# Mutating a minibinder against a winged helix protein

A lone tryptophan marks one end of the binding site on the target, a winged helix DNA-binding protein from Bacilli. The rest is mostly helical, mixing leucines and aromatic rings with polar and charged groups. Nothing here rests on measurement: every structure and every outcome is predicted.

Target sequence: MGVEDCITRWINLTQQISNTEDLLEKRLEEEKLTLKEFYVLYFLDKSENKRMRLQNLEQLVGLSQSAMSRMIVRMEQSSCCEYIKRTRCKKDGRGVCITLTEKGSVKLQQVLPKVYDLLQNTLY

Starting binder: SAILIYAFLMLPIAEAQGGPLTPRQQELMEFVEEILERQLRRDGGRMSRERRRMYREAIRRLRRARQ

Co-folded model of the target and the binder:
């Protein structure tokens, strides 16, 4: 009884997360962002100095190193956009850090209200 | 990290809500909080300092929003 209830709650939660991500992904297409690109912008904005080590960002977003590297290159080099840039990490000097640019911050602030409006109608 | 991300997406909405949480919202946030606590306890030693901080922030805000 109690174990069955925990399993059911887990299944319902994971289904709700999946449904939420599907809706968010479709809404973000209108903003010319993928879901994972949005998560990158979001977590960089929450990070100290708007910067995070690449490997930590990979773990948060849940992409392989190769997929993450390709996405970072696209986000940095897109002619319209340049939402992030690669920088050296302060302490180690050799690590790769990803920093949110001013353009990226502005884009995130334009998108966030639209995301929250969607989520307010679909969460819970 | 899907649960952590979900928590950060739901928190601003719950925090901005003008009235009390519904019973369903309360149960959901409690369950999310429990999962994050277990993940932090189980995997915290393998996490970066920044990732652990994000877990702790999410847990703290979930507790506050549910009171």
């Amino acid at each position: 009884m109690g174990v069955e209830d925990c399993i059911t709650r887990w299944i319902n939660l994971t289904q709700q997360i999946s449904n939420t991500e599907d809706l968010l992904e479709k809404r973000l297409e209108e903003e010319k962002l993928t879901l994972k690109e949005f998560y990158v912008l979001y977590f960089l904005d929450k990070s100290e100095n708007k910067r995070m080590r690449l490997q930590n960002l990979e773990q948060l977003v849940g992409l392989s190193q190769s997929a993450m590297s390709r996405m970072i290159v696209r986000m940095e080099q897109s002619s319209c956009c340049e939402y992030i840039k690669r920088t050296r990490c302060k302490k180690d000097g050799r690590g790769v850090c990803i920093t949110l640019t001013e353009k990226g911050s502005v884009k995130l602030q334009q998108v966030l209200p639209k995301v929250y409006d969607l989520l307010q109608n679909t969460l819970y | 990290s899907a649960i952590l991300i979900y928590a950060f997406l739901m928190l601003p909405i719950a925090e901005a809500q003008g009235g009390p949480l519904t019973p369903r919202q309360q149960e959901l946030m409690e369950f999310v909080e429990e999962i994050l606590e277990r993940q932090l306890r189980r995997d915290g030693g393998r996490m970066s300092r920044e990732r652990r901080r994000m877990y702790r922030e999410a847990i703290r805000r979930l507790r506050r929003a549910r009171q």

The binder's first helix lies across target L13, F43 and L119, its second meets target W10 and Y124, and its third faces target K46 and L60. Mutations are always in the binder. Each step is made on, and compared with, the baseline: the best design so far.

1. Q: What does L28N/S48V do? A: It is expected to reduce affinity and is dropped. In helix 2, position 28 trades packing against target Y124 for a hydrogen bond to target Q16, while the loop valine settles against target N56. The lost nonpolar contact may outweigh both gains.

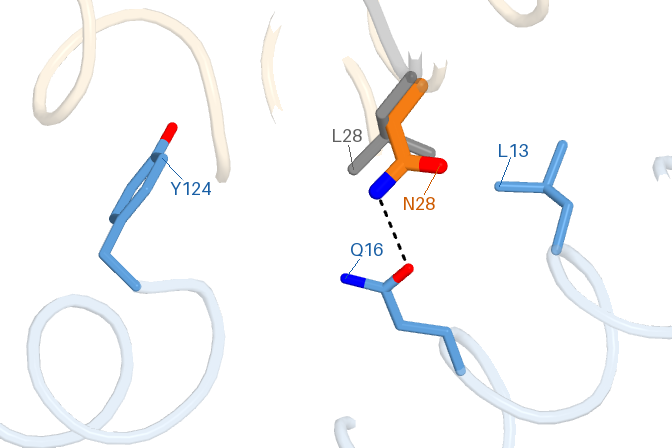
L28N near target L13, Q16 and Y124, with the old side chain gray, the new one orange and target residues blue. Dashes in these pictures mark polar contacts in a single prediction; the discussion ignores those that don't recur across predictions.

2. Q: How does F31Y fare? A: It is superior by the score and becomes the baseline. This helix 2 ring still rests against target R9, W10 and L13, and adds a hydrogen bond to the W10 backbone. The hydroxyl probably supplies a polar anchor without sacrificing packing.

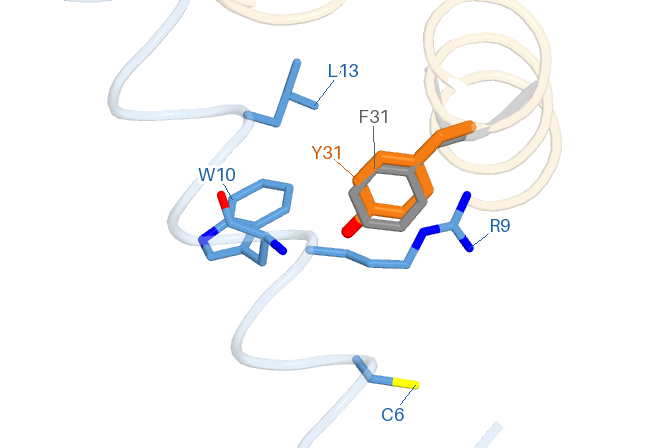
F31Y beside target R9, W10 and L13.

3. Q: What follows from L9W? A: A large reduction in affinity is expected, so leucine stays. In helix 1, it touches target L119; tryptophan also reaches target L24 and Y39. Its bulk may shift the binder, since distant polar links to target S47 and E48 disappear.

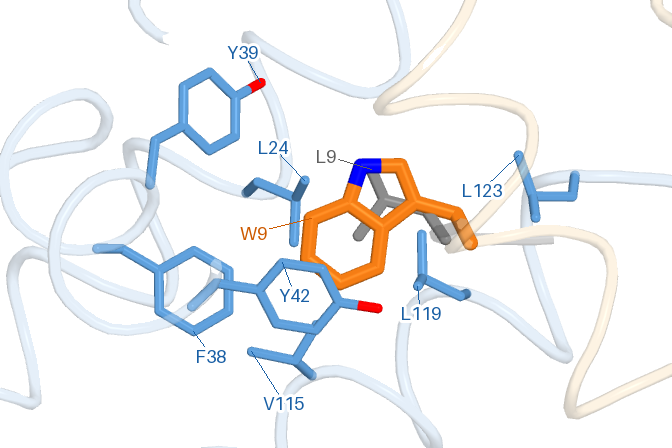
L9W among target L24, Y39 and L119.

4. Q: How does L9F/M54V compare? A: It is far inferior by the score and is discarded. Phenylalanine adds target L24, F38 and Y39 to leucine's contact with L119. In helix 3, valine gives up methionine's packing against target F43 and only grazes L60. Crowding, a gap or both could be responsible.

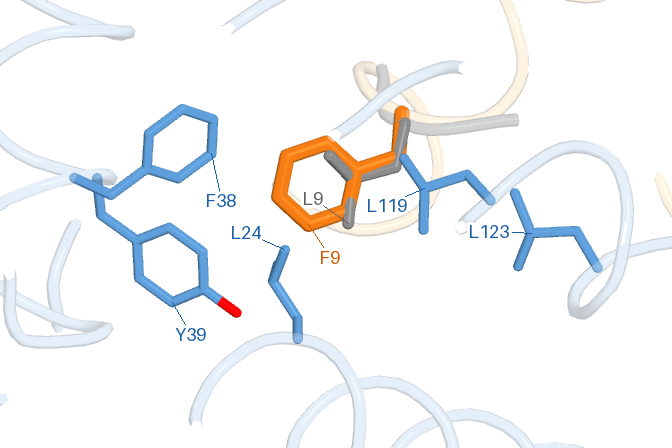
L9F among target L24, F38, Y39 and L119.

5. Q: What happens with R51F/M54F? A: The pair is expected to enhance affinity and is carried forward. In helix 3, position 51 loses a hydrogen bond to target Q59 but now lies against target N56 and Q59 as well as L60. Position 54 moves from target F43 and L60 to F43, K46 and M52. Two rings may cover this patch more fully, though neither can be credited alone.

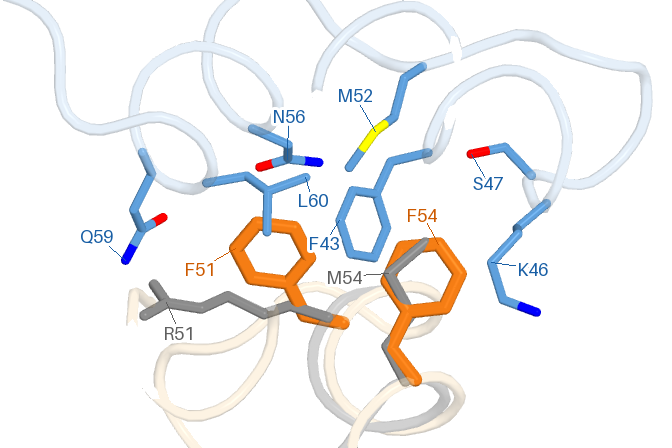
R51F/M54F facing target F43, K46, M52, N56, Q59 and L60.

6. Q: What is the effect of I13Y/Y31D? A: By the score it is far inferior, and the baseline stands. The helix 1 tyrosine exchanges target Y116 and L119 for L123. Aspartate forms a salt bridge with target R9 but abandons W10 and L13, probably a poor trade on this hydrophobic patch.

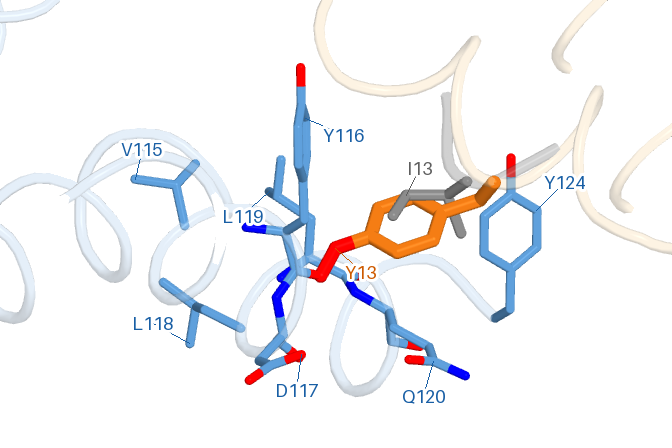
I13Y near target Y116, L119, Q120 and Y124.

7. Q: How does F51I/R61Y fare? A: Expected affinity falls sharply, so neither is kept. Isoleucine retains target N56 and L60 but loses Q59. Tyrosine removes a positive charge near target K46 yet finds no lasting contact, and binder E57 loses its salt bridge to that lysine.

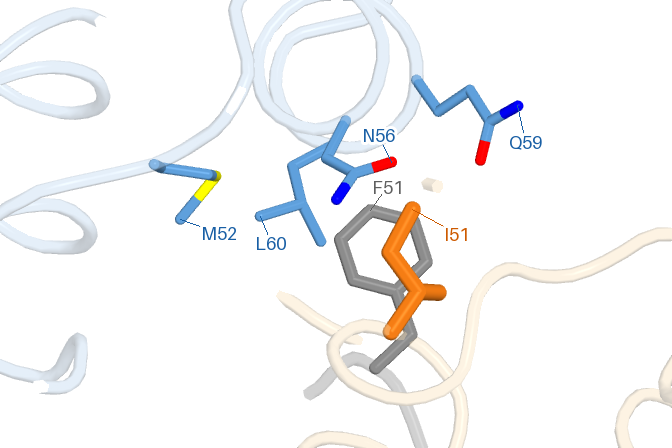
F51I beside target N56, Q59 and L60.

8. Q: What does L9W/E50S do? A: It is expected to reduce affinity greatly and is dropped. Tryptophan extends beyond target L119 to T20, E21, L24 and Y39. In helix 3, serine loses glutamate's hydrogen bonds to target S47 and the E48 backbone, perhaps for lack of reach.

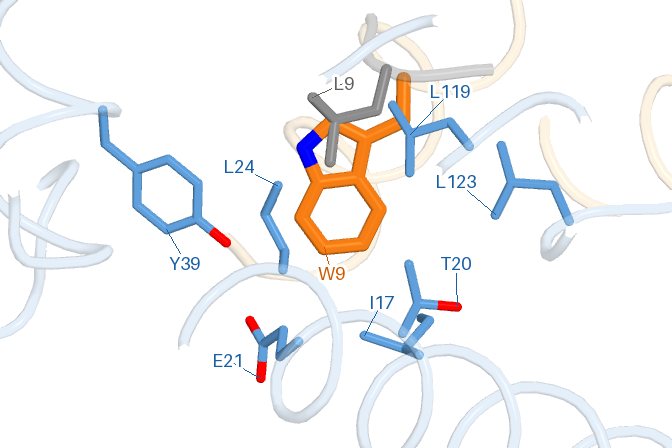
L9W among target T20, E21, L24, Y39 and L119.

9. Q: How does I3M/I35M compare? A: The result is far inferior by the score, and both isoleucines stay. From helices 1 and 2, they touch target W10; neither methionine does. Position 3 also leaves target L13 for I17. Stiffer, branched side chains may hold the tryptophan better.

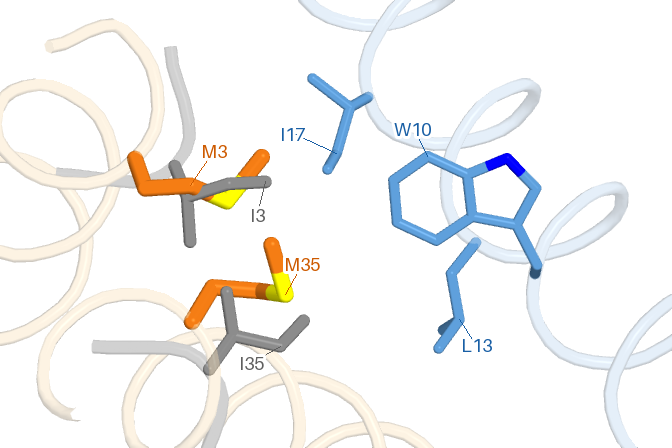
I3M/I35M around target W10, L13 and I17.

10. Q: What follows from Y31Q? A: Reduced affinity is expected, so tyrosine remains. Glutamine still touches target R9 and L13, and hydrogen-bonds to the R9 backbone. It loses both packing and bonding with target W10, which likely explains the decline.

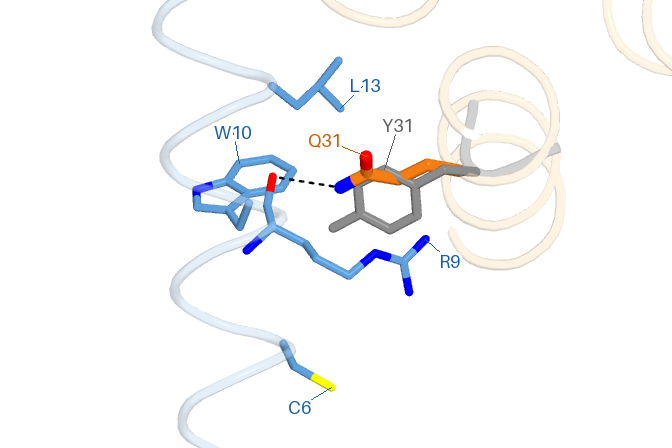
Y31Q beside target R9, W10 and L13.

11. Q: What happens with V32Y/S48T? A: It proves far inferior by the score and is set aside. The loop threonine gains packing and a hydrogen bond with target N56. In helix 2, tyrosine loses valine's contact with target L13 and merely brushes I17 and L123, suggesting that the ring fits poorly.

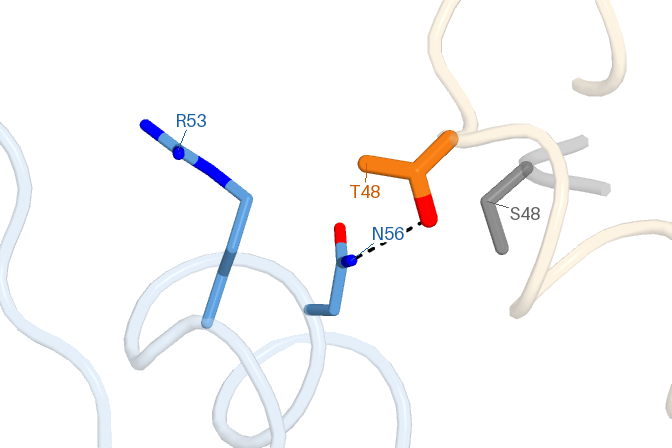
S48T near target R53 and N56.

12. Q: What is the effect of P12H/E57L? A: A steep reduction in affinity is expected, leaving the baseline unchanged. In helix 1, histidine meets target Y116 as proline does. In helix 3, leucine cannot replace glutamate's salt bridge to target K46, one plausible cost.

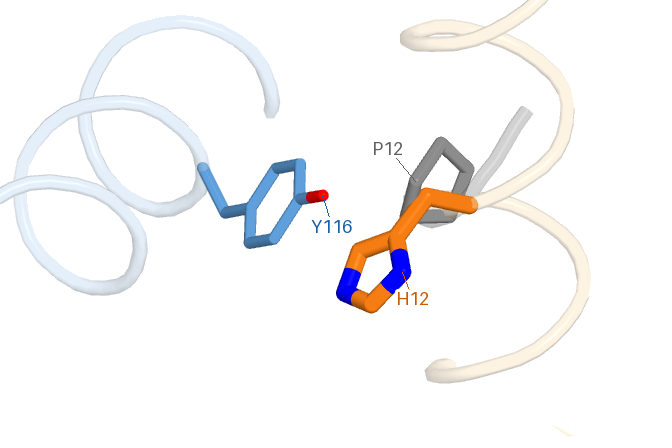
P12H beside target Y116.

13. Q: How does Y6P fare? A: It is far inferior by the score and is rejected. Tyrosine spans target L13, Q16, I17, T20 and L123, hydrogen-bonding to Q16; proline keeps only I17. Lacking a backbone amide hydrogen, proline may also distort helix 1.

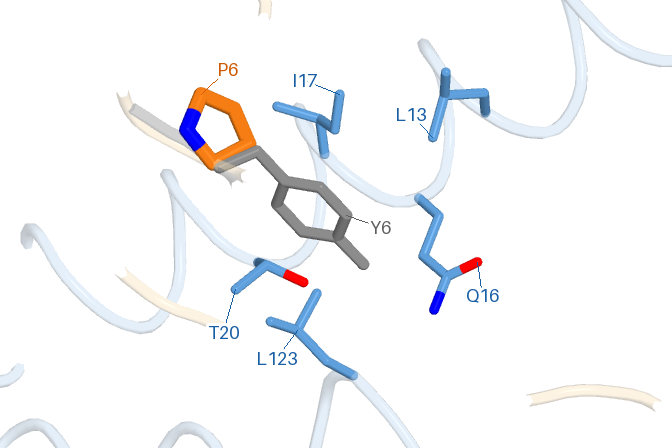
Y6P among target L13, Q16, I17, T20 and L123.

14. Q: What does I13N/R53I do? A: The pair is expected to reduce affinity and is not kept. Asparagine retains target L119 and Q120 but loses Y116 and Y124, whose rings probably prefer a nonpolar neighbor. Position 53, in helix 3, goes from grazing target E48 to having no stable partner.

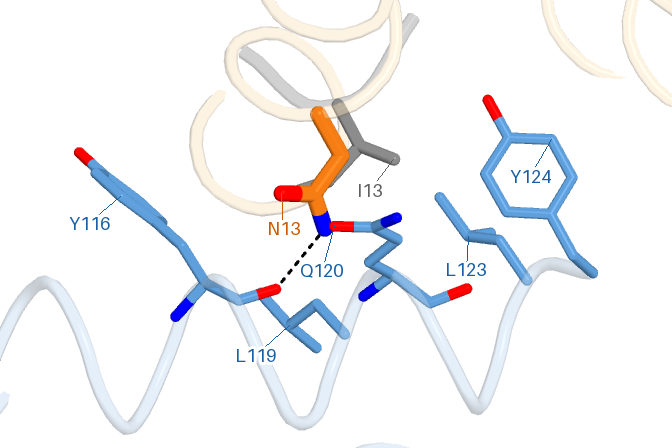
I13N near target Y116, L119, Q120 and Y124.

15. Q: How does Y31E compare? A: By the score it is far inferior, so tyrosine stays. Glutamate makes a salt bridge with target R9 but gives up W10 and L13. Charge pairing apparently cannot substitute for the ring.

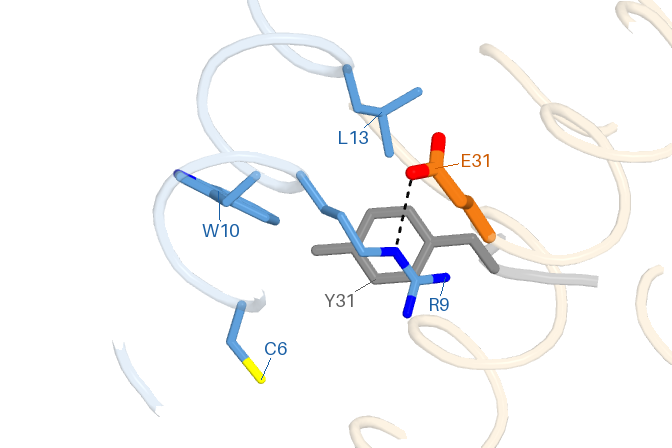
Y31E beside target R9, W10 and L13.

16. Q: What follows from L9V? A: It is expected to reduce affinity greatly and is discarded. The shorter valine scarcely reaches target L119, which leucine contacts well. Together with the larger replacements, this suggests a narrow size preference.

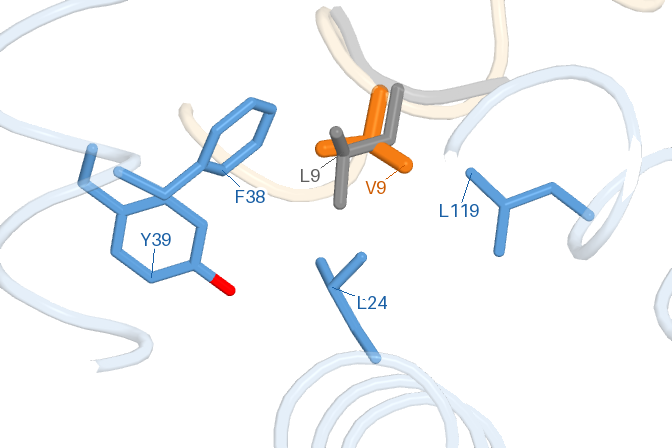
L9V among target L24, F38, Y39 and L119.

17. Q: What happens with F51Q/E57W? A: The design is far inferior by the score, and the baseline holds. Glutamine keeps target Q59 but loses N56 and L60, while tryptophan forfeits the salt bridge to target K46 and finds no consistent partner. Either loss could matter.

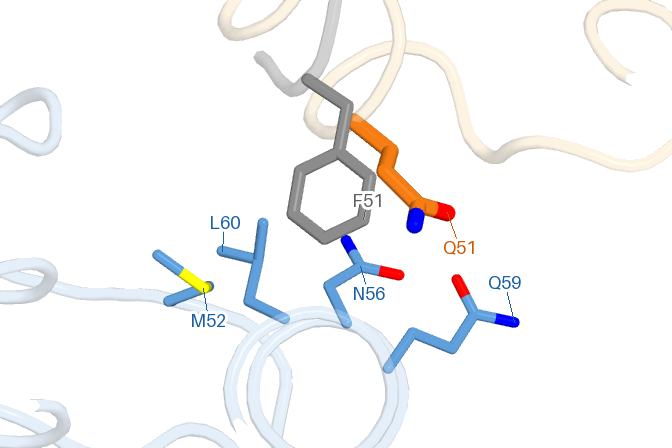
F51Q beside target N56, Q59 and L60.

18. Q: What is the effect of I13V/Q25F? A: Enhanced affinity is expected, and both join the baseline. Valine releases target Y116 but keeps L119, Q120 and Y124. In helix 2, phenylalanine adds target L123 to glutamine's contact with Y124, and binder Q17 gains a hydrogen bond to target Q120. The pair may fit this end of the site more snugly.

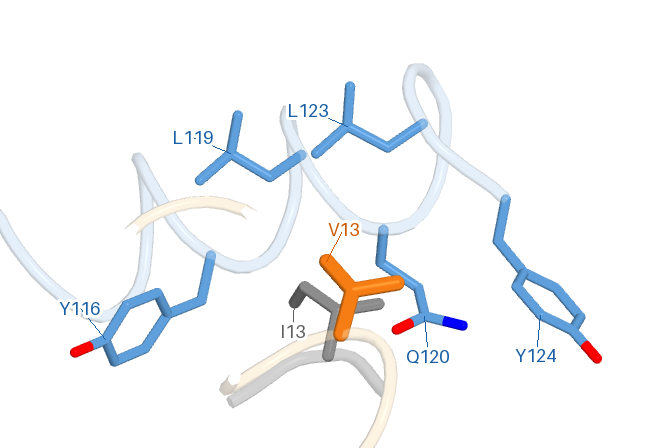
I13V near target Y116, L119, Q120 and Y124.

The best design overall carries I13V/Q25F/F31Y/R51F/M54F and is far superior to the start by the score.

Final binder: SAILIYAFLMLPVAEAQGGPLTPRFQELMEYVEEILERQLRRDGGRMSREFRRFYREAIRRLRRARQ

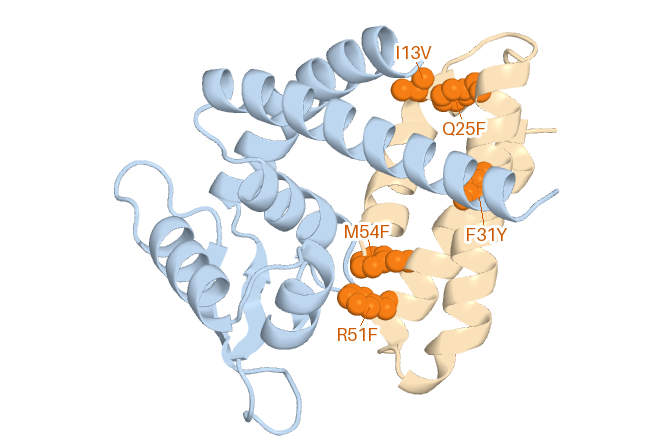
The final complex, with the target pale blue, the binder pale orange and side chains that differ from the start as orange spheres.

For this target, the predictions favor a largely hydrophobic face anchored by polar bonds. In helix 1, that means tyrosine at 6, leucine at 9 and a branched nonpolar residue at 13. Around target W10, they favor tyrosine at 31 and isoleucines at 3 and 35, with valine at 32 nearby. Phenylalanine at 25, tested only alongside valine at 13, suits target L123 and Y124. In helix 3, they favor paired phenylalanines at 51 and 54, with glutamate at 57 facing target K46.

The predictions argue against resizing position 9, placing proline at 6 or trading the ring at 31 for an acid or amide. Designs that surrender packing against target W10 consistently fare worse, even when they gain polar contacts.